Student: This site on a DUF4440 domain-containing protein from Bacillaceae mixes an acidic helix, greasy strands and a charged loop. How can one antibody Fv satisfy all three?

Target: MTYDYQELNDLLANDFLEFGSSGNSYDKKAQLYAVSNRTTTNNSIQFTVTDFNIKLLASYVLLATYRTYRHNDSKLALRSSIWKLNEGKWQMIFHQGTPTT

Starting Fv: VH: QVQLQQSAAELARPGASVKMSCKASGYFADIEPIHWVKQRPGQGLEWIGYIIPFDGLAEYNQNFKDKTTLTADKSSSTAYMQLNSLTSEDSAVYYCARTGLYYSFTYWGQGTLVTVSA VL: DIVLTQSPASLAVSLGQRATISCRASESVDKDGNTWLNWFQQTPGQPPKLLIYGASNLASGVPARFSGSGSGTDFSLNIHPMEEDDTAMYFCQQNVRLPYTFGGGTKLEIK

Modelled complex:
């Protein structure tokens, strides 16, 4: 599933941090820049999600963990995201992908 | 598919209390806020607050903080709203709603009519 | 709280003509590169239906004769051409911050 710029700007908290499965680190600005520079090839990356789980870490803060299969290149990864509720809106403050081979 | 199913209409006397329900379905039904909105006959819409079924945490419009109590059942993804100390001003349709893309109210229950009469 | 003021309160428009409904916010509803202003249609006995989100984006399944515009504090909903099915109440709504608030509504009828 691929987000457009507006969707991503809405979903990411201003202090968002990502450790990508390639080993790189990205902030919100970097993610928005990457999306705005992509070509108009609307072919979204296709993921299958399994083993989805939610854990409450604190009031209005949750951890989501899950497994993804990326159909484009058959890559498997474990994923974690931390989300915070701001003004009634869940926003992602952290994401990490870990390849599993 | 997200669906919101609300409880049946209520008829009550002044000073009584009523409790209505809103059952949510679909993925993430227990972690997405369930919002409540009031509409008096022929009038506009007022946001009451929301509750998250997963942990029972709620936020209220200050205007409704003393009138309403929001609770939830995590296992059934059902939100409840209790109206206390009813007056004729509480006669209204009460909707539950959930957001979709861009946090807009895409999904609405069918409404629960509350009628307060002496 | 952010107050949304709609005008007019009532509007009658001939079939095929243009209807324009205004919404003014007491403070800007722009935040973080977005405009947090939505429009709803409501027919009697039905819940509100989302028409426009983010001031100008059509919700899924909404005909292209509906359009929204504006930013900051001044917004418009435009219906062109007016059709019989568009007889309804229309509400603007802000979701920039809690408490979310709605405009007072505009009743739109066929002239």
């Amino acid at each position: 599933m691929t987000y457009d710029y507006q969707e991503l700007n809405d979903l990411l908290a201003n202090d968002f941090l990502e450790f990508g499965s390639s080993g790189n680190s990205y902030d919100k600005k970097a993610q928005l820049y990457a999306v705005s520079n992509r070509t108009t090839t609307n072919n979204s990356i296709q993921f299958t999600v399994t083993d989805f789980n939610i854990k409450l870490l604190a009031s209005y803060v949750l951890l989501a963990t899950y497994r993804t299969y990326r159909h484009n290149d058959s890559k498997l990864a474990l994923r974690s995201s931390i989300w915070k509720l701001n003004e009634g809106k869940w926003q992602m403050i952290f994401h990490q992908g870990t390849p599993t081979t | 598919q997200v669906q919101l199913q609300q409880s049946a209409a209520e008829l009550a006397r002044p000073g009584a209390s009523v409790k209505m329900s809103c059952k949510a379905s679909g993925y993430f039904a227990d972690i997405e806020p369930i919002h409540w909105v009031k509409q008096r006959p022929g009038q506009g819409l007022e946001w009451i607050g929301y509750i998250i079924p997963f942990d029972g945490l709620a936020e209220y419009n200050q205007n409704f903080k003393d009138k309403t109590t929001l609770t939830a059942d995590k296992s059934s993804s059902t939100a409840y709203m209790q109206l206390n100390s009813l007056t004729s001003e509480d006669s209204a349709v009460y909707y539950c709603a959930r957001t979709g893309l861009y946090y807009s109210f895409t999904y609405w229950g069918q409404g629960t009519l509350v009628t307060v009469s002496a | 709280d952010i107050v949304l003021t709609q005008s007019p309160a009532s509007l009658a428009v001939s079939l095929g003509q243009r209807a324009t409904i205004s919404c003014r916010a007491s403070e800007s509803v722009d935040k973080d590169g977005n405009t947090w202003l939505n429009w709803f249609q409501q027919t009697p006995g039905q819940p509100p239906k989302l028409l426009i989100y983010g001031a100008s984006n059509l919700a899924s399944g909404v005909p292209a004769r509906f359009s929204g515009s504006g930013s900051g504090t001044d917004f418009s909903l435009n219906i062109h051409p007016m059709e019989e099915d568009d007889t309804a109440m229309y509400f603007c709504q802000q979701n920039v911050r809690l408490p979310y608030t709605f405009g007072g509504g505009t009743k739109l009828e066929i002239k």

Tutor: Let's compare mutants with the current lead, initially your Fv. All structures and binding effects here come from computation, not measurement. Numbering is sequential along each chain, and residues without VH or VL belong to the target.

Student: VL Trp36 lies against Asp10 and Lys89, and VL Arg97 against Glu87. Should I expect VL W36G with R97F to boost binding?

Tutor: No, expect no change. VL Gly36 loses contact and VL Phe97 only grazes Glu87, but VL Asn34 engages the helix more, perhaps compensating.

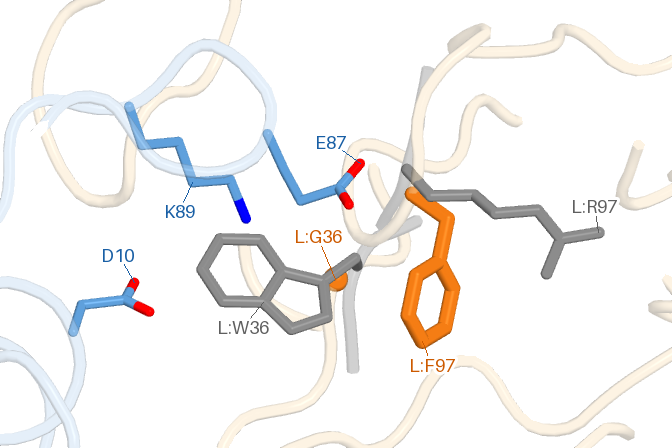
VL W36G and R97F near Asp10, Glu87 and Lys89, with old side chains gray, new ones orange and target residues blue. Here and below, any dashes link polar atoms that lie close in one sampled model; the text goes by what most predictions agree on, which may be fewer bonds.

Student: VH Ile31 touches Ile54 and hydrogen-bonds through its backbone to Trp90. VH Tyr103 rests on Asp10 and Lys89, bonding to the Asp10 and Trp90 backbones. Is VH I31N with Y103N likely to be harmful?

Tutor: Yes, likely very harmful. No reliable binding mode emerges. Small, polar asparagines probably replace that packing poorly, though either could be responsible.

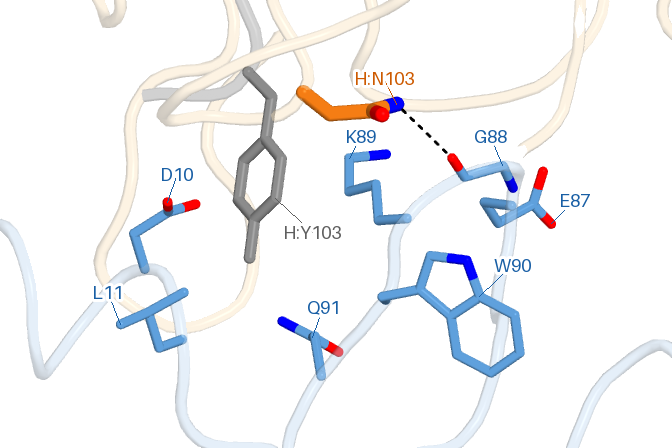
VH Y103N near Asp10, Lys89 and Trp90.

Student: VH Glu59 hydrogen-bonds to Tyr60, while VH Tyr102 bonds to Asp4 and touches Gln6 and Glu7. Is VH E59V with Y102K a neutral change?

Tutor: Yes, neutral in the model. VH Val59 loses contact and VH Lys102 forms a salt bridge with Asp10, so losses and gains may cancel.

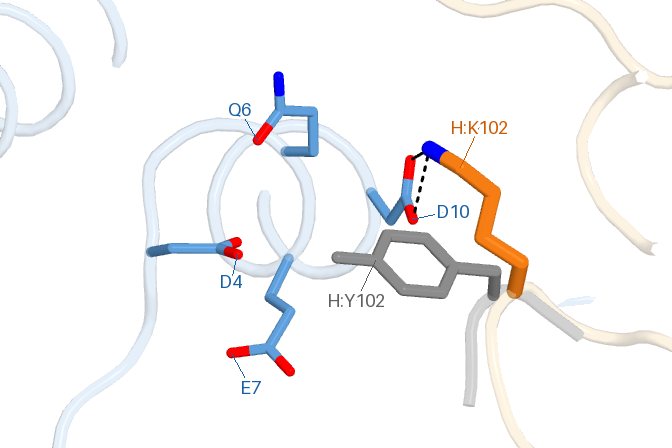
VH Y102K near Asp4, Gln6, Glu7 and Asp10.

Student: VH Thr99 has no lasting contact. Does VH T99Q, plus Y102G at that same helix-facing tyrosine, damage the interface?

Tutor: No, it likely benefits binding, and becomes the current lead. VH Gln99 brushes Gly88 and Lys89, and VH Gly102 brushes Asp10. VH Tyr103 loses its Asp10 bond but packs against Trp90, while VL CDR1 gains contacts with Asn9 and Asn14. Removing the ring may let neighboring loops settle, but neither mutation appears alone.

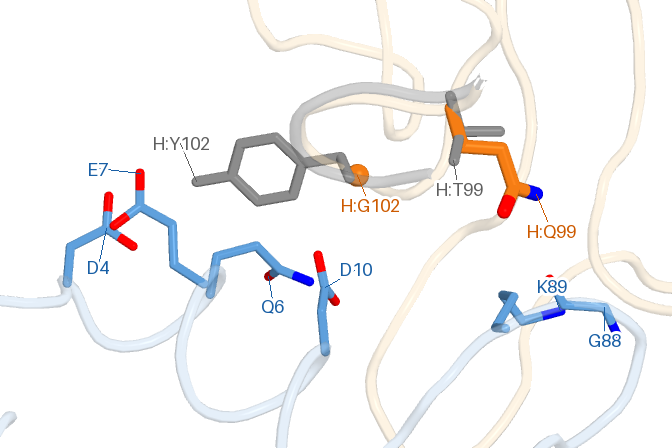
VH T99Q and Y102G near Gln6, Glu7, Asp10, Gly88 and Lys89.

Student: VH Glu32 skims Trp90, and VH Asp55 sits against Leu56. Good or bad for binding: VH E32G with D55Y?

Tutor: Bad, by a wide predicted margin. VH Gly32 loses contact, while VH Tyr55 reaches both Leu56 and Leu62. The contacts don't explain this decline; a loosened CDR1 or a crowded CDR2 might.

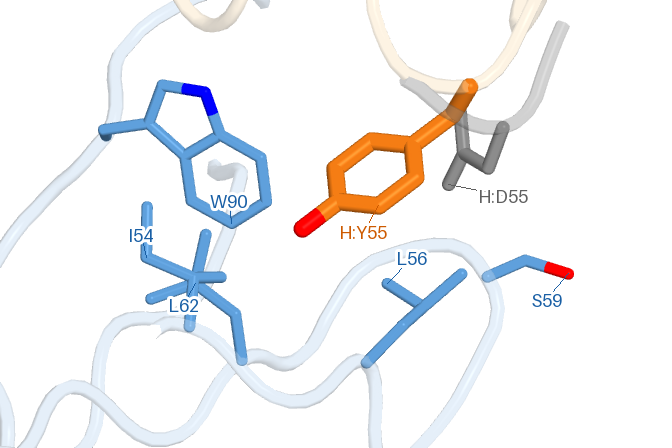
VH D55Y near Leu56, Ser59 and Leu62.

Student: VH Pro33 lightly touches Leu85, Gly88 and Trp90, and VH Phe54 leans on Leu56. Is VH P33G with F54L an upgrade or a downgrade?

Tutor: Neither; a predicted sideways move. VH Gly33 loses contact and VH Leu54 grazes Ile54 and Leu56. VH Ile52 now meets Leu85, possibly making up the difference.

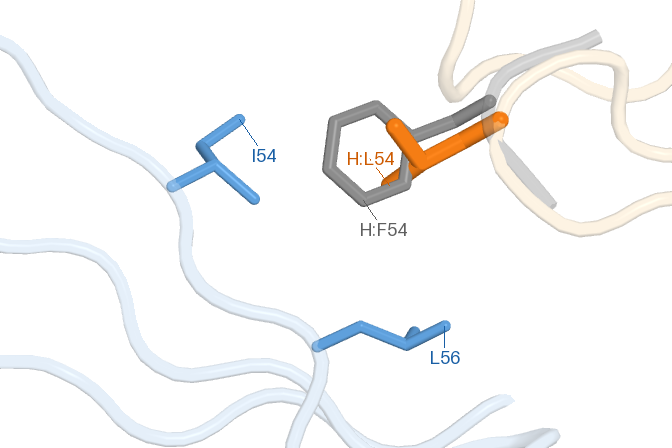
VH F54L near the target's Ile54 and Leu56.

Student: VH Tyr50 covers Leu85 and Gly88, and VH Tyr103 nestles among Asp10, Lys89 and Trp90. Should VH Y50K with Y103F boost binding?

Tutor: No, expect a steep decline, with no trustworthy placement. Lysine brings charge to a nonpolar patch, and phenylalanine lacks the hydroxyl to bond with Trp90's backbone. Either could matter.

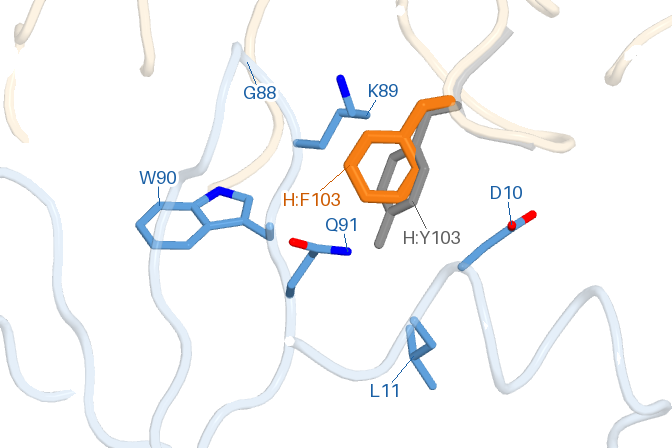
VH Y103F, overlaid on the earlier pose, near Asp10, Lys89 and Trp90.

Student: VH Leu57 contacts Tyr60, and VL Asn34 hydrogen-bonds to Gln6, Asn9 and Asp10. Is VH L57I with VL N34H likely to hurt?

Tutor: No, likely neutral. Isoleucine keeps the Tyr60 contact and histidine the Gln6 and Asp10 bonds, so similar chemistry seems to suffice.

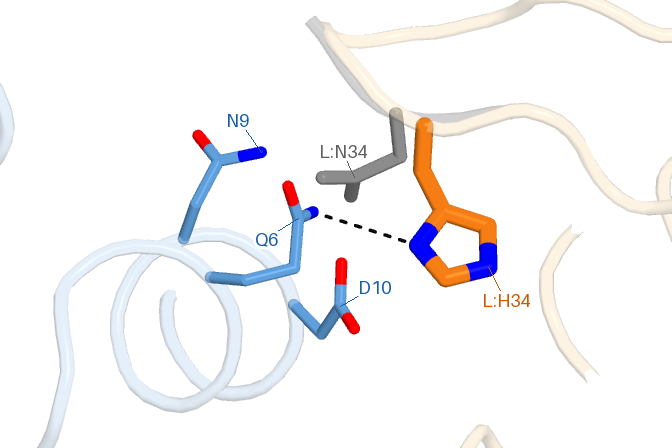
VL N34H near Gln6, Asn9 and Asp10.

Student: Back to VH Pro33, by Leu85, Gly88 and Trp90, and VH Asp55, on Leu56. Is VH P33S with D55G neutral for binding?

Tutor: Yes, as predicted here. VH Ser33 just reaches Gly88, VH Gly55 just reaches Leu56, and VH Ile52 again picks up Leu85. Neither original side chain looks essential.

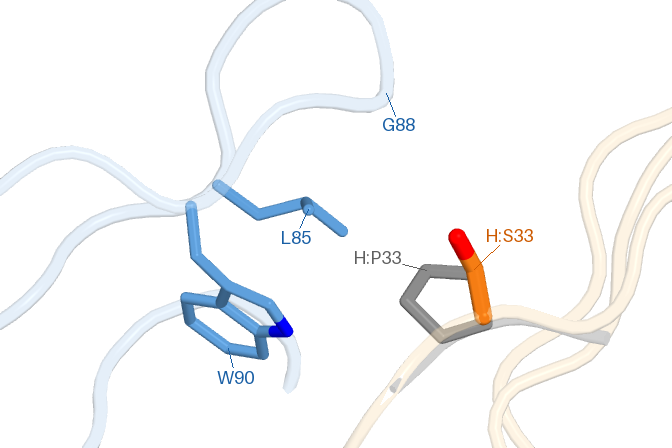
VH P33S near Leu85, Gly88 and Trp90.

Student: VL Asn95's backbone bonds to Lys89, and VL Tyr100 bonds to Glu87's backbone. Can you tell me whether VL N95D with Y100Q damages the interface?

Tutor: Yes, binding likely suffers badly, and the model finds no convincing arrangement. Glutamine may fall short of tyrosine's reach, or aspartate may sit poorly near Glu87.

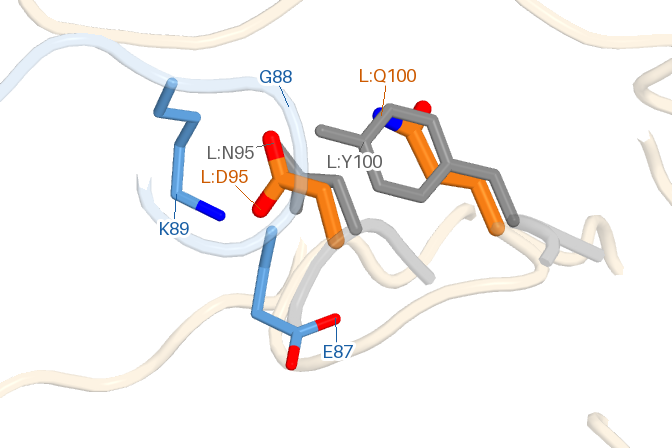
VL N95D and Y100Q near Glu87, Gly88 and Lys89.

Student: VH Leu101 hardly reaches Glu7, and VL Trp36 lies on Asp10 and Lys89. Good or bad: VH L101K with VL W36Y?

Tutor: Good, the predictions say, making this the current lead. VH Lys101 forms a salt bridge with Glu7, and VL Tyr36 bonds to Asp10 while still touching Lys89. VH Tyr103 regains its Asp10 bond, and VL Asn57 bonds to Gln6. Both replacements plausibly suit an acidic helix, though I can't divide the credit.

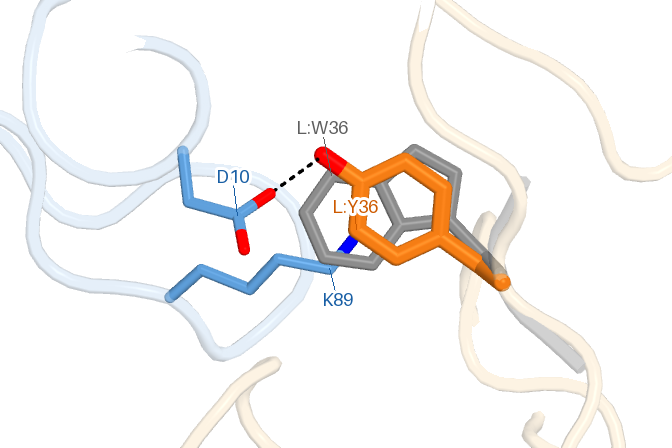
VL W36Y near Asp10 and Lys89.

Student: VH Phe54 now rests on Ile54, and VH Asp55 on Leu56. Is VH F54L with D55S an upgrade or a downgrade?

Tutor: A predicted upgrade, and now the current lead. Both new residues contact Leu56, VH Ser55 adds Ser59, and VH Ile52 meets Leu85. A compact, uncharged loop tip may fit this greasy strand better. VH F54L was in a neutral pair earlier, so serine or the context may matter.

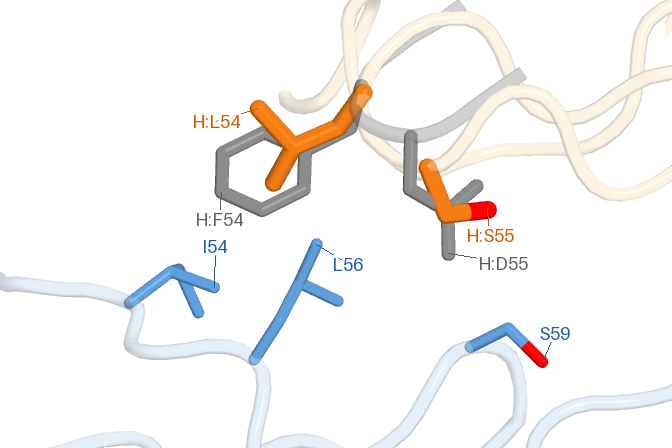
VH F54L and D55S near the target's Ile54, Leu56 and Ser59.

Student: VH Tyr50 still covers Leu85 and Gly88, and VL Asn95 bonds to Lys89. Should I expect a boost from VH Y50K with VL N95S?

Tutor: No, expect a large drop. The Fv binds differently in the model, with VH Lys50 skimming Asn37, Arg38 and Thr39, and VL Ser95 skimming Thr40. Both mutants containing VH Y50K fare badly, which suggests, without proving, that the ring anchors the site.

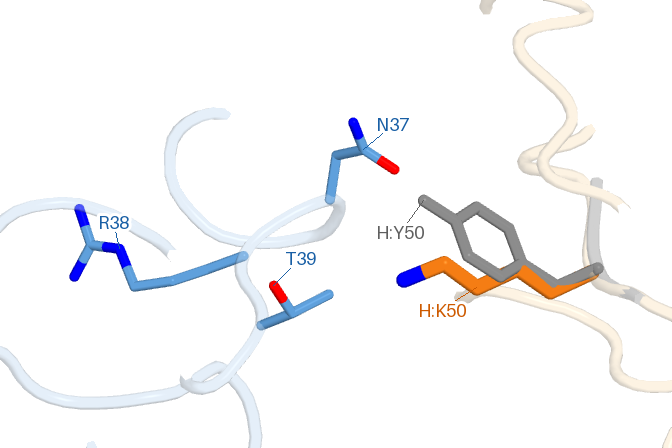
VH Y50K near Asn37, Arg38 and Thr39, with the earlier binder overlaid on the mutant's pose.

Student: VH Pro33 brushes Leu85, Gly88 and Trp90, and VL Arg97 lies along Glu87. Is VH P33T with VL R97H likely to be harmful?

Tutor: No, likely neutral. VH Thr33 keeps faint contact with Leu85 and Gly88, and VL His97 hydrogen-bonds to Glu87. Both positions seem tolerant.

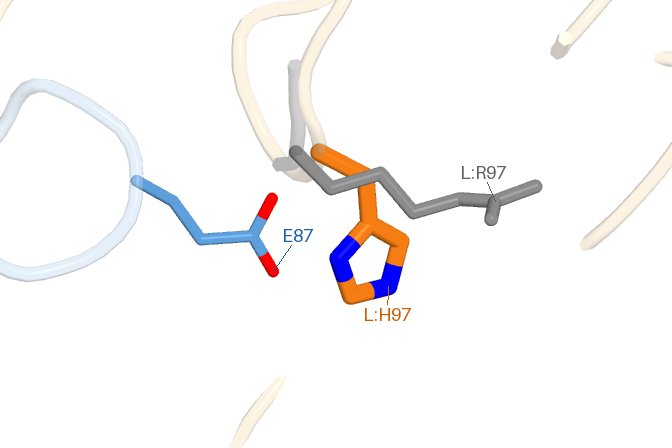
VL R97H near Glu87.

Student: VH Leu57 touches Ser59 and Tyr60, and VL Asn95 has its backbone bond to Lys89. Is VH L57N with VL N95Y neutral?

Tutor: No, it's predicted to be detrimental. VH Asn57 adds a bond to Ser59 and VL Tyr95 keeps the Lys89 bond, but VH Gln99 loses its bond to Gly88's backbone and VL Asn57 its bond to Gln6. Tyrosine's bulk may shift the fit, or Tyr60 may prefer a nonpolar neighbor.

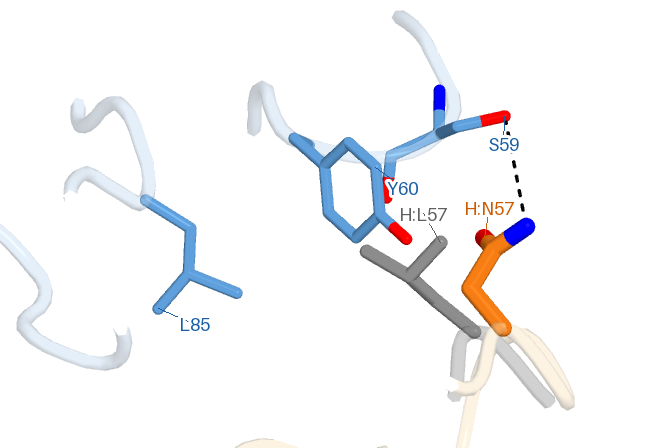
VH L57N near Ser59, Tyr60 and Leu85.

Student: Which design comes out best?

Tutor: The one carrying VH F54L, D55S, T99Q, L101K and Y102G with VL W36Y. It is predicted to bind far better than the start, through a confidently modelled interface.

Its sequence: VH: QVQLQQSAAELARPGASVKMSCKASGYFADIEPIHWVKQRPGQGLEWIGYIIPLSGLAEYNQNFKDKTTLTADKSSSTAYMQLNSLTSEDSAVYYCARQGKGYSFTYWGQGTLVTVSA VL: DIVLTQSPASLAVSLGQRATISCRASESVDKDGNTYLNWFQQTPGQPPKLLIYGASNLASGVPARFSGSGSGTDFSLNIHPMEEDDTAMYFCQQNVRLPYTFGGGTKLEIK

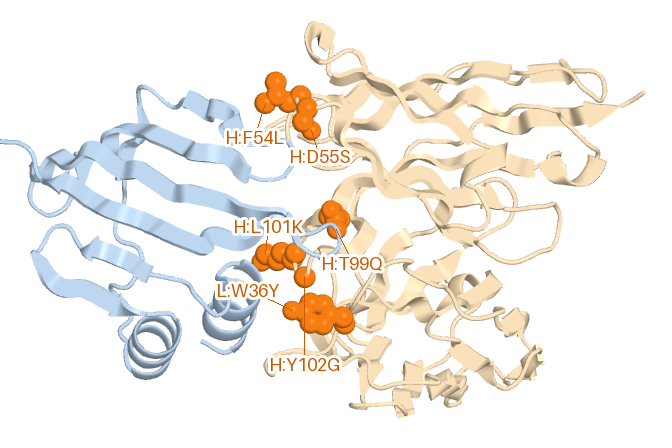
The final complex, with the target pale blue, the binder pale orange and changed side chains as orange spheres.

Student: So what does this target want?

Tutor: On the strands, the predictions favor nonpolar packing: VH Phe28 on Phe52, VH Ile31 on Ile54 and Leu62, VH Tyr50 and VH Ile52 on Leu85, and VH Leu54 on Leu56. Beside them, they favor a small, uncharged VH 55 and an aliphatic VH 57.

On the helix, they favor hydrogen-bond donors at VL 34 and VL 36, with VH Tyr103 linking Asp10 to Trp90. VH Gly102 and VH Lys101 arrived in improving pairs, although the lysine's salt bridge isn't evident in the final model.

The Glu87–Lys89 loop is held largely by hydrogen bonds involving backbone atoms, from VH Gln99 and VL CDR3, including VL Asn95 and VL Tyr100.

Avoid lysine at VH 50, and be wary of replacing VH Ile31, VH Tyr103, VL Asn95 or VL Tyr100, or of pairing VH E32G with D55Y. Each warning rests on paired mutations, so individual blame remains uncertain.